Engineer: The target is the HTH-type transcriptional regulator mcbR from Pseudomonadota.

Target sequence: MTMITKTKAKTIYFDLKHKILSGELKADSRLVIHQLAGMYDSSDIPVREALKELAAEDLIEMSPHKGSRVKKLSVKEMQDMLEIRKTLEPLAARLAAENATPELIAQLEAVHAKCEKMAKEKNYSDYSTANREFHQLIVEASDNTYLKKLLSELLRNERRTKTIFDLFPEVVNVSLEEHREMIRLIEQKKGKEIAELMYNHKARSYDKLHAYFSNLLKEQENAKS

Starting minibinder: MSKEEKEIKKKMIKALLKALAVIEKLQKKNKKNKNKKMEDDLDDIESRLLRVLFFFDDNDDDDDDDTFEEYLYYFEYVMKKFADVMKKYFK

Backbone model:
């Protein structure tokens, strides 16, 4: 990508982001590349790059069949996704333990060390990314093609929990201890035990996120400090 | 960002969360009343509030000085829209 294309893509990215955040572009608005290229007096290339960056930030959805659209955010839909994860991630954990290798253990330990470092530094943005990496390794180790596809889509929501960690830092400490125990259980191939641990881990996170988005009473209890 | 700006950011986050809690309560009440115009307005403001909250969540507090100005700009804009929705349906 040339410097001129990178600069144009950056300009388009910032302008579209501003329009999304200000609400000038409404949820479900279609983003047509050729029309945007005309609007910004640009070729299609920098528009595609800007849209990729917006999609990576979860501001838009890109689909081969439906094109690009401003993402509609809903607490209900987020809760629905977390409910599914609470059921399927224990299965992934059990399968990962059954498939465990020394390489998987080394990878999990390296990512866990990153989680510990980010938590100590109170860098909850990078903690969230490392936390997602930890769980993605477990999903990949499950070696179930359909499960991996389903969970990969759902795991993207983990990026939106940084604010939870700021408000409820005890969740981070508990999660770090649980991750350490997950590594031990995977190494020992204790599939039943890690499935139960993963369920409890996700159920706790679900309760915090539920209070965060939909339950004023639970939010009030957690904000007492 | 300065220490003072970080504290203001935390207050803005709490205000966004409180606004979302109000919207969710009203969405539940509106299911009984089935007012489609109100439903659309509540869904729209919910999406806007969440988008700004996630913008706060995605950014590193130790970045450029301009980051706080962006937080304040989008916060004020969405809270004004929230107030407009509240005024439209409640006195």

All structures and binding effects here are computed, and none of these binders has been made or measured.

What does A21F do? This alanine in the binder's first helix only grazes target L216.

Analyst: It is predicted to boost binding and becomes the baseline. The ring rests against target F213 and L217, probably covering a hydrophobic surface that alanine is too short to reach. Binder I13 also gains target T163, while binder L17 loses target Y212.

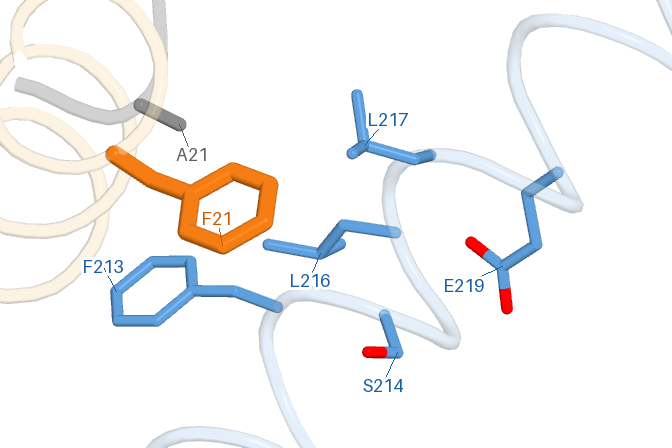
A21F near target F213, L216 and L217, with the old side chain gray, the new one orange and target residues blue. In every panel, a dashed line is a polar contact in that particular model; only those that persist from model to model count as bonds in the text.

Engineer: One helical turn away, binder L17 lies against target L209 and F213. What about L17M?

Analyst: Predicted affinity is about the same, so leucine stays. Methionine keeps both contacts and adds target L167, suggesting that either hydrophobic side chain serves.

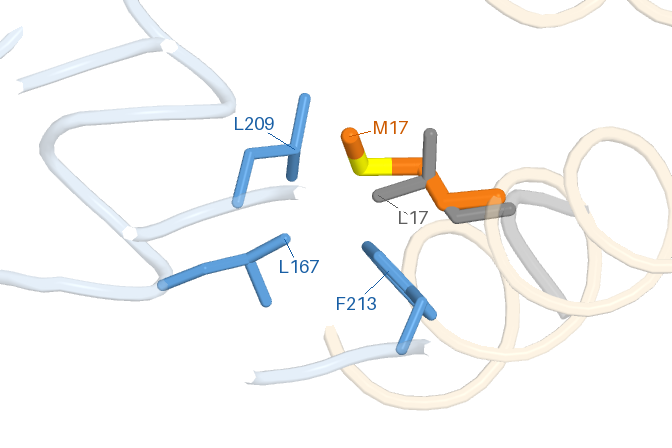
L17M with target L167, L209 and F213.

Engineer: D57E lengthens an aspartate in the second helix that touches target R160 and K162 and hydrogen-bonds to both the backbone and side chain of target T163.

Analyst: The design is level by the score and is not kept. Glutamate holds only T163. Binder K18 gains target L217, but other contacts go, including binder D43's salt bridge to target K72. These losses don't explain the unchanged result.

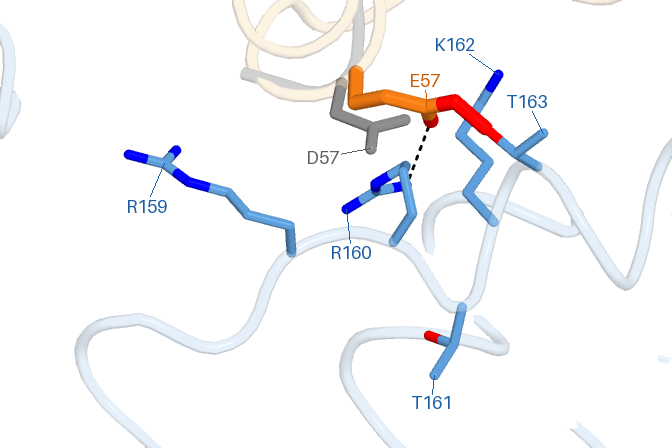
D57E beside target R160, K162 and T163.

Engineer: What if D57S replaces that aspartate, together with R51K? Binder R51 lies against target I20, L21, L59 and L73 and hydrogen-bonds to the backbone of target K71.

Analyst: The pair comes out far behind in the prediction, with no reliable bound structure. Lysine lacks arginine's broad hydrogen-bonding head, and serine lacks aspartate's charge, but their effects can't be separated.

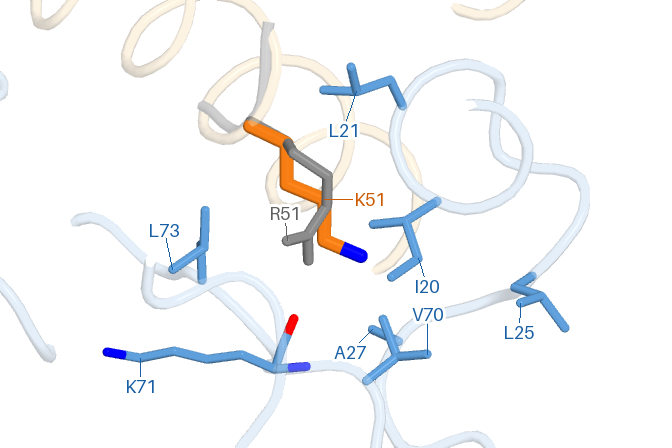
R51K laid onto the earlier design's pose, near target I20, L21, K71 and L73.

Engineer: Binder F55, also in the second helix, rests on target L21. How does F55L fare?

Analyst: It is a poorer predicted binder, so phenylalanine stays. Leucine hardly reaches target L21, and binder I13 loses target T163. The larger ring seems needed to span the gap.

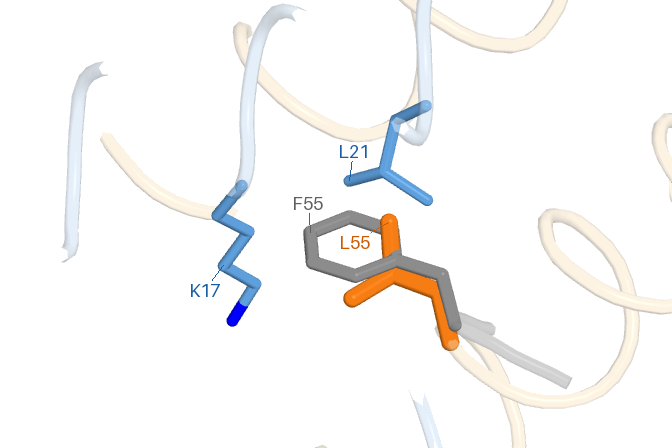
F55L with target K17 and L21.

Engineer: E46D shortens a second-helix glutamate that sits against target S74 and V75 and hydrogen-bonds to the V75 backbone.

Analyst: Predicted affinity is far lower, and the binder's placement becomes uncertain. The charge is unchanged, so reach may be the issue: one carbon shorter, the carboxylate could miss the backbone NH.

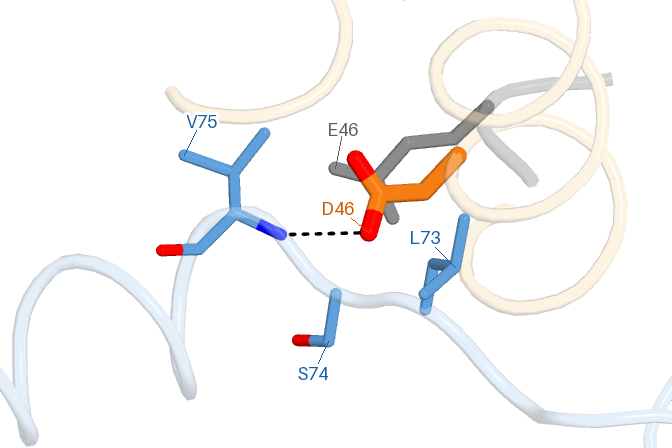
E46D beside target L73, S74 and V75.

Engineer: And E46R, at that same contact with target V75?

Analyst: That is far inferior by the score, again without a dependable complex. Arginine is long enough but cannot accept a hydrogen bond from a backbone NH, and target K76 nearby may repel it.

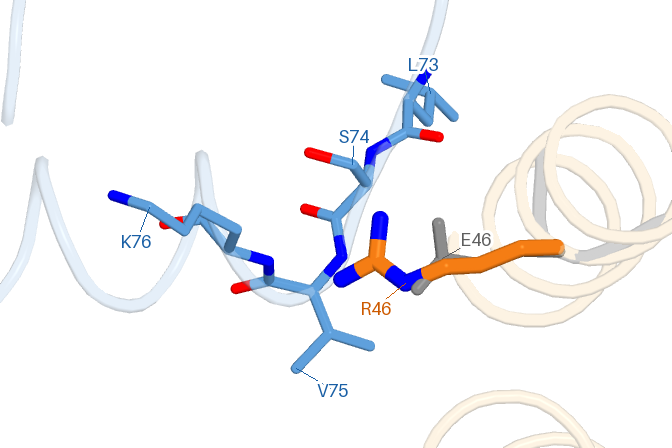
E46R laid onto the earlier design's pose, near target S74, V75 and K76.

Engineer: Next, E46L replaces that glutamate alongside E24P. Binder E24, in the first helix, just brushes target Q79 and H210.

Analyst: Together they are predicted to diminish binding sharply, and no trustworthy structure emerges. Leucine cannot make the hydrogen bond, and proline may distort the helix, so either could be responsible. Both glutamates stay.

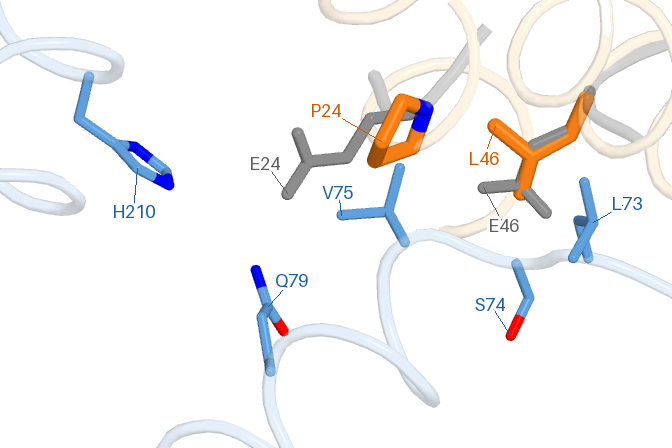
E46L and E24P laid onto the earlier design's pose, near target S74, V75, Q79 and H210.

Engineer: Binder I13, in the first helix, contacts target T163 and L167. What happens with I13T?

Analyst: It ties in the prediction, so the baseline stands. Threonine keeps T163 and loses L167, which suggests the latter contact contributes little.

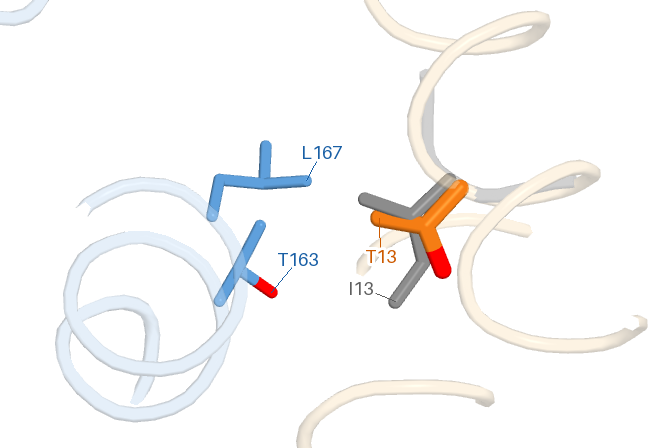
I13T with target T163 and L167.

Engineer: D44Q changes a second-helix aspartate that makes only glancing contact with target K26.

Analyst: This design comes out ahead in the prediction and is the new baseline. Glutamine lies against target A27 and hydrogen-bonds to its backbone, although binder L17 loses target L209. The longer, neutral amide probably reaches a partner that aspartate cannot.

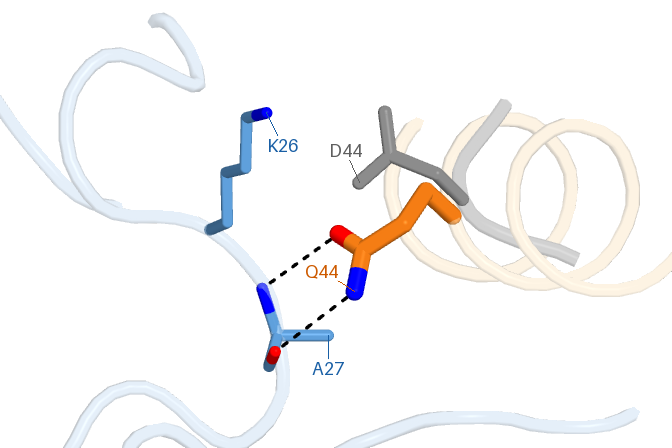
D44Q beside target K26 and A27.

Engineer: What does Q44R do in place of that glutamine on target A27?

Analyst: It gives a far poorer predicted binder with no well-defined placement, so glutamine stays. Arginine may be too bulky here, and it would put a positive charge near target K26.

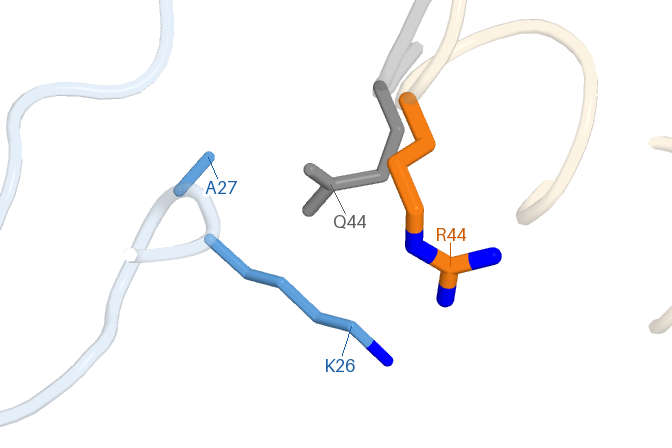
Q44R laid onto the earlier design's pose, near target K26 and A27.

Engineer: Binder N59, in a loop, scarcely touches target K162. How about N59Q?

Analyst: Predicted affinity hardly moves, and the edit is not kept. A hydrogen bond to target K162 appears, but it uses the binder's backbone, so the longer side chain seems to add little.

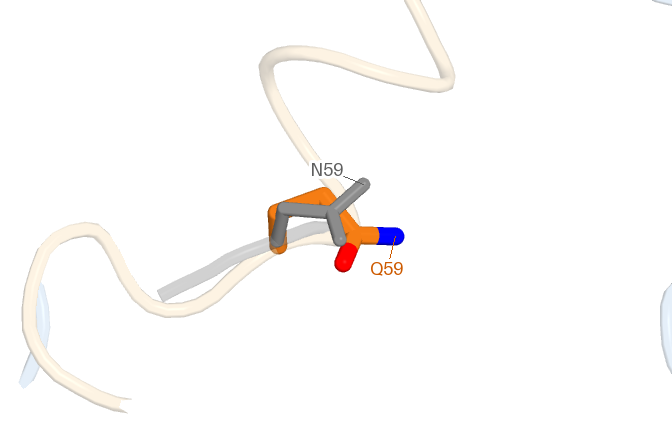
N59Q, with no target residue close enough to be drawn.

Engineer: R48L replaces a second-helix arginine that now hydrogen-bonds to the backbone of target S22 and touches target G23.

Analyst: It is superior by the score and joins the baseline. Leucine gives up the hydrogen bond and settles against target S22 and G23. A compact nonpolar group may fit this helix end better, and it removes a positive charge from the neighbourhood of target K26.

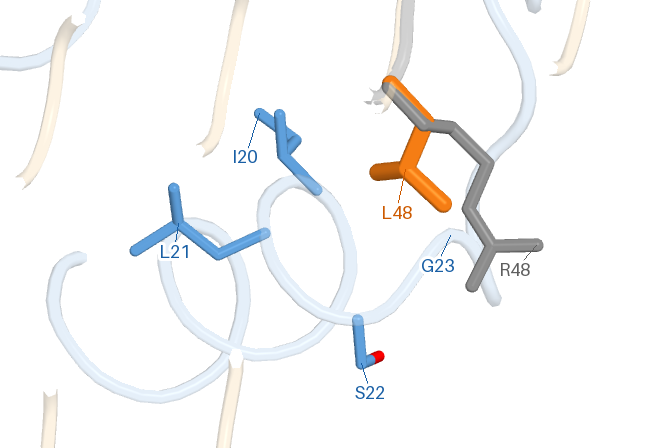
R48L with target L21, S22 and G23.

Engineer: Next door, binder S47 touches target L73 and hydrogen-bonds to its backbone. What about S47K?

Analyst: Predicted affinity falls steeply, leaving no credible bound arrangement, and serine stays. Its small hydroxyl probably suits a tight spot where lysine would crowd the backbone and approach the positive target K71 and K72.

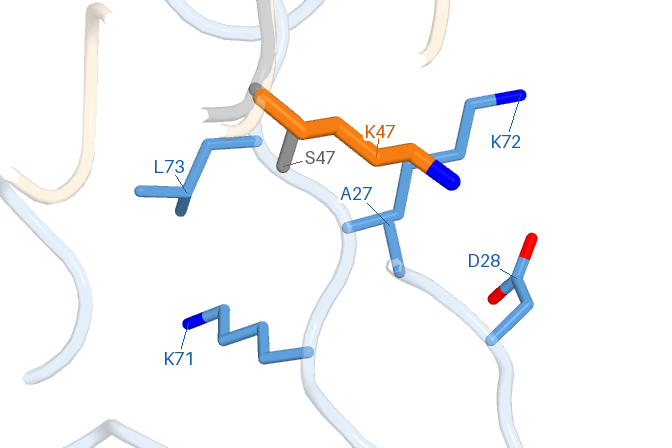
S47K laid onto the earlier design's pose, near target K71, K72 and L73.

Engineer: R51Y comes next. The arginine still touches target I20, L21, L59 and L73, now with a hydrogen bond to the backbone of target D58.

Analyst: The design is far inferior by the score, with no reliable docking, and is dropped. Arginine seems to thread past hydrophobic residues and donate hydrogen bonds to the backbone beyond them. A rigid tyrosine is unlikely to do both, and the earlier lysine may also lack the necessary reach.

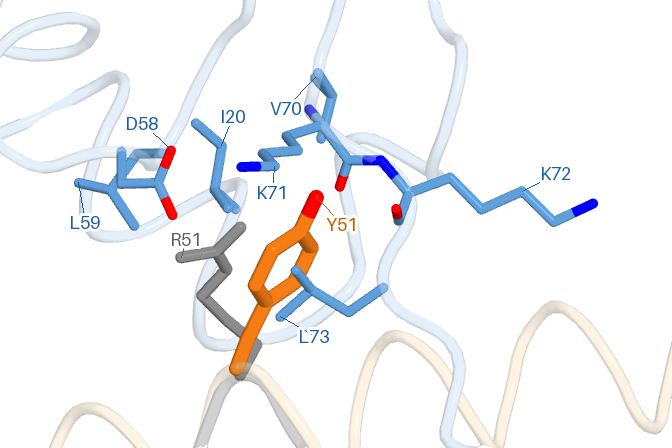
R51Y laid onto the earlier design's pose, near target I20, D58, L59 and L73.

Engineer: What about D63A with Y77N? Binder D63 is in a loop with no lasting target contact, and binder Y77, in the third helix, leans on target S22.

Analyst: The pair is predicted to boost binding, and both edits enter the baseline. A63 likewise has no stable contact, while N77 hydrogen-bonds to the backbone of target S22. That bond is a plausible contributor, but neither edit appears alone, so the credit can't be assigned.

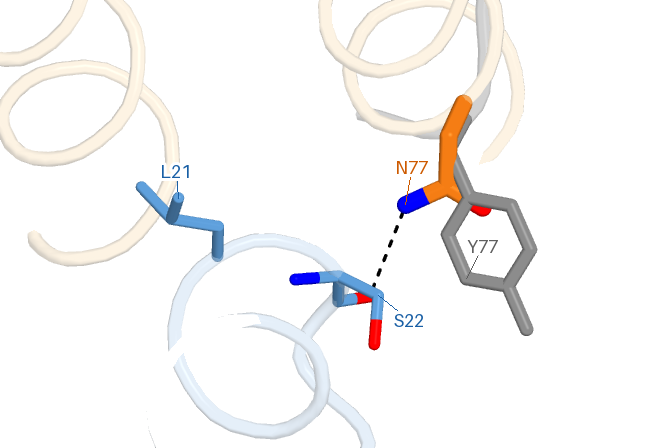
Y77N beside target L21 and S22.

Engineer: How does L17M do on this baseline, where the leucine again contacts target L209 and F213?

Analyst: It is about as good a predicted binder and is not kept. Methionine adds target T163 and L167, while binder D57 loses a hydrogen bond to the backbone of target R160. As before, the extra contacts bring no apparent benefit.

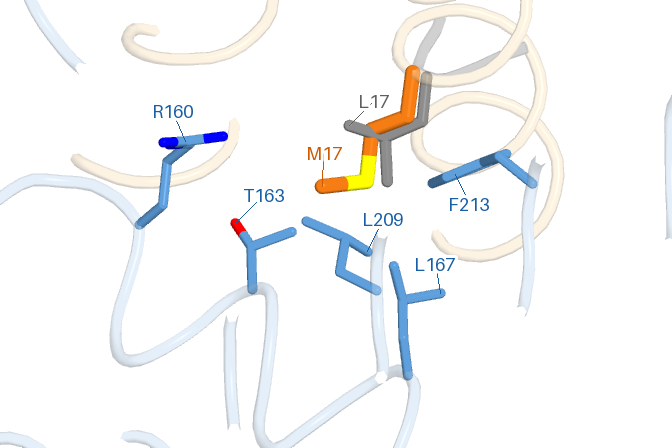
L17M with target T163, L167, L209 and F213.

Engineer: Which design is best overall?

Analyst: The one carrying A21F, D44Q, R48L, D63A and Y77N. It comes out far ahead of the start in the prediction, with a confidently modelled interface.

Final sequence: MSKEEKEIKKKMIKALLKALFVIEKLQKKNKKNKNKKMEDDLDQIESLLLRVLFFFDDNDDDADDDTFEEYLYYFENVMKKFADVMKKYFK

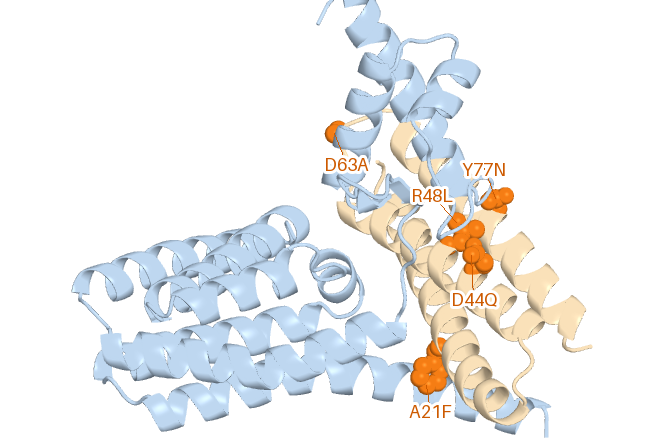
The whole final complex, with the target pale blue, the binder pale orange and the side chains that differ from the start as orange spheres.

Engineer: What does this target want from a binder?

Analyst: The predictions favor a second helix with side chains matched closely to the target's exposed backbone: glutamine at binder 44 for target A27, glutamate at 46 for target V75, serine at 47 for target L73, and arginine at 51 for target D58 and K71. Asparagine at binder 77 bonds to target S22, though its own benefit is uncertain.

They also favor hydrophobic cover: phenylalanine at binder 21 against target F213, leucine at 48 against target S22 and G23, and phenylalanine at 55 against target L21. Binder L50 and F54 meet target L73 and M78, but are never varied. There is more latitude at binder 13, 17 and 59, and either acidic residue serves at 57.

The changes to avoid, by these predictions, are a positive charge at binder 44, 46 or 47, a shorter side chain at 46 or 55, and tyrosine in place of the arginine at 51.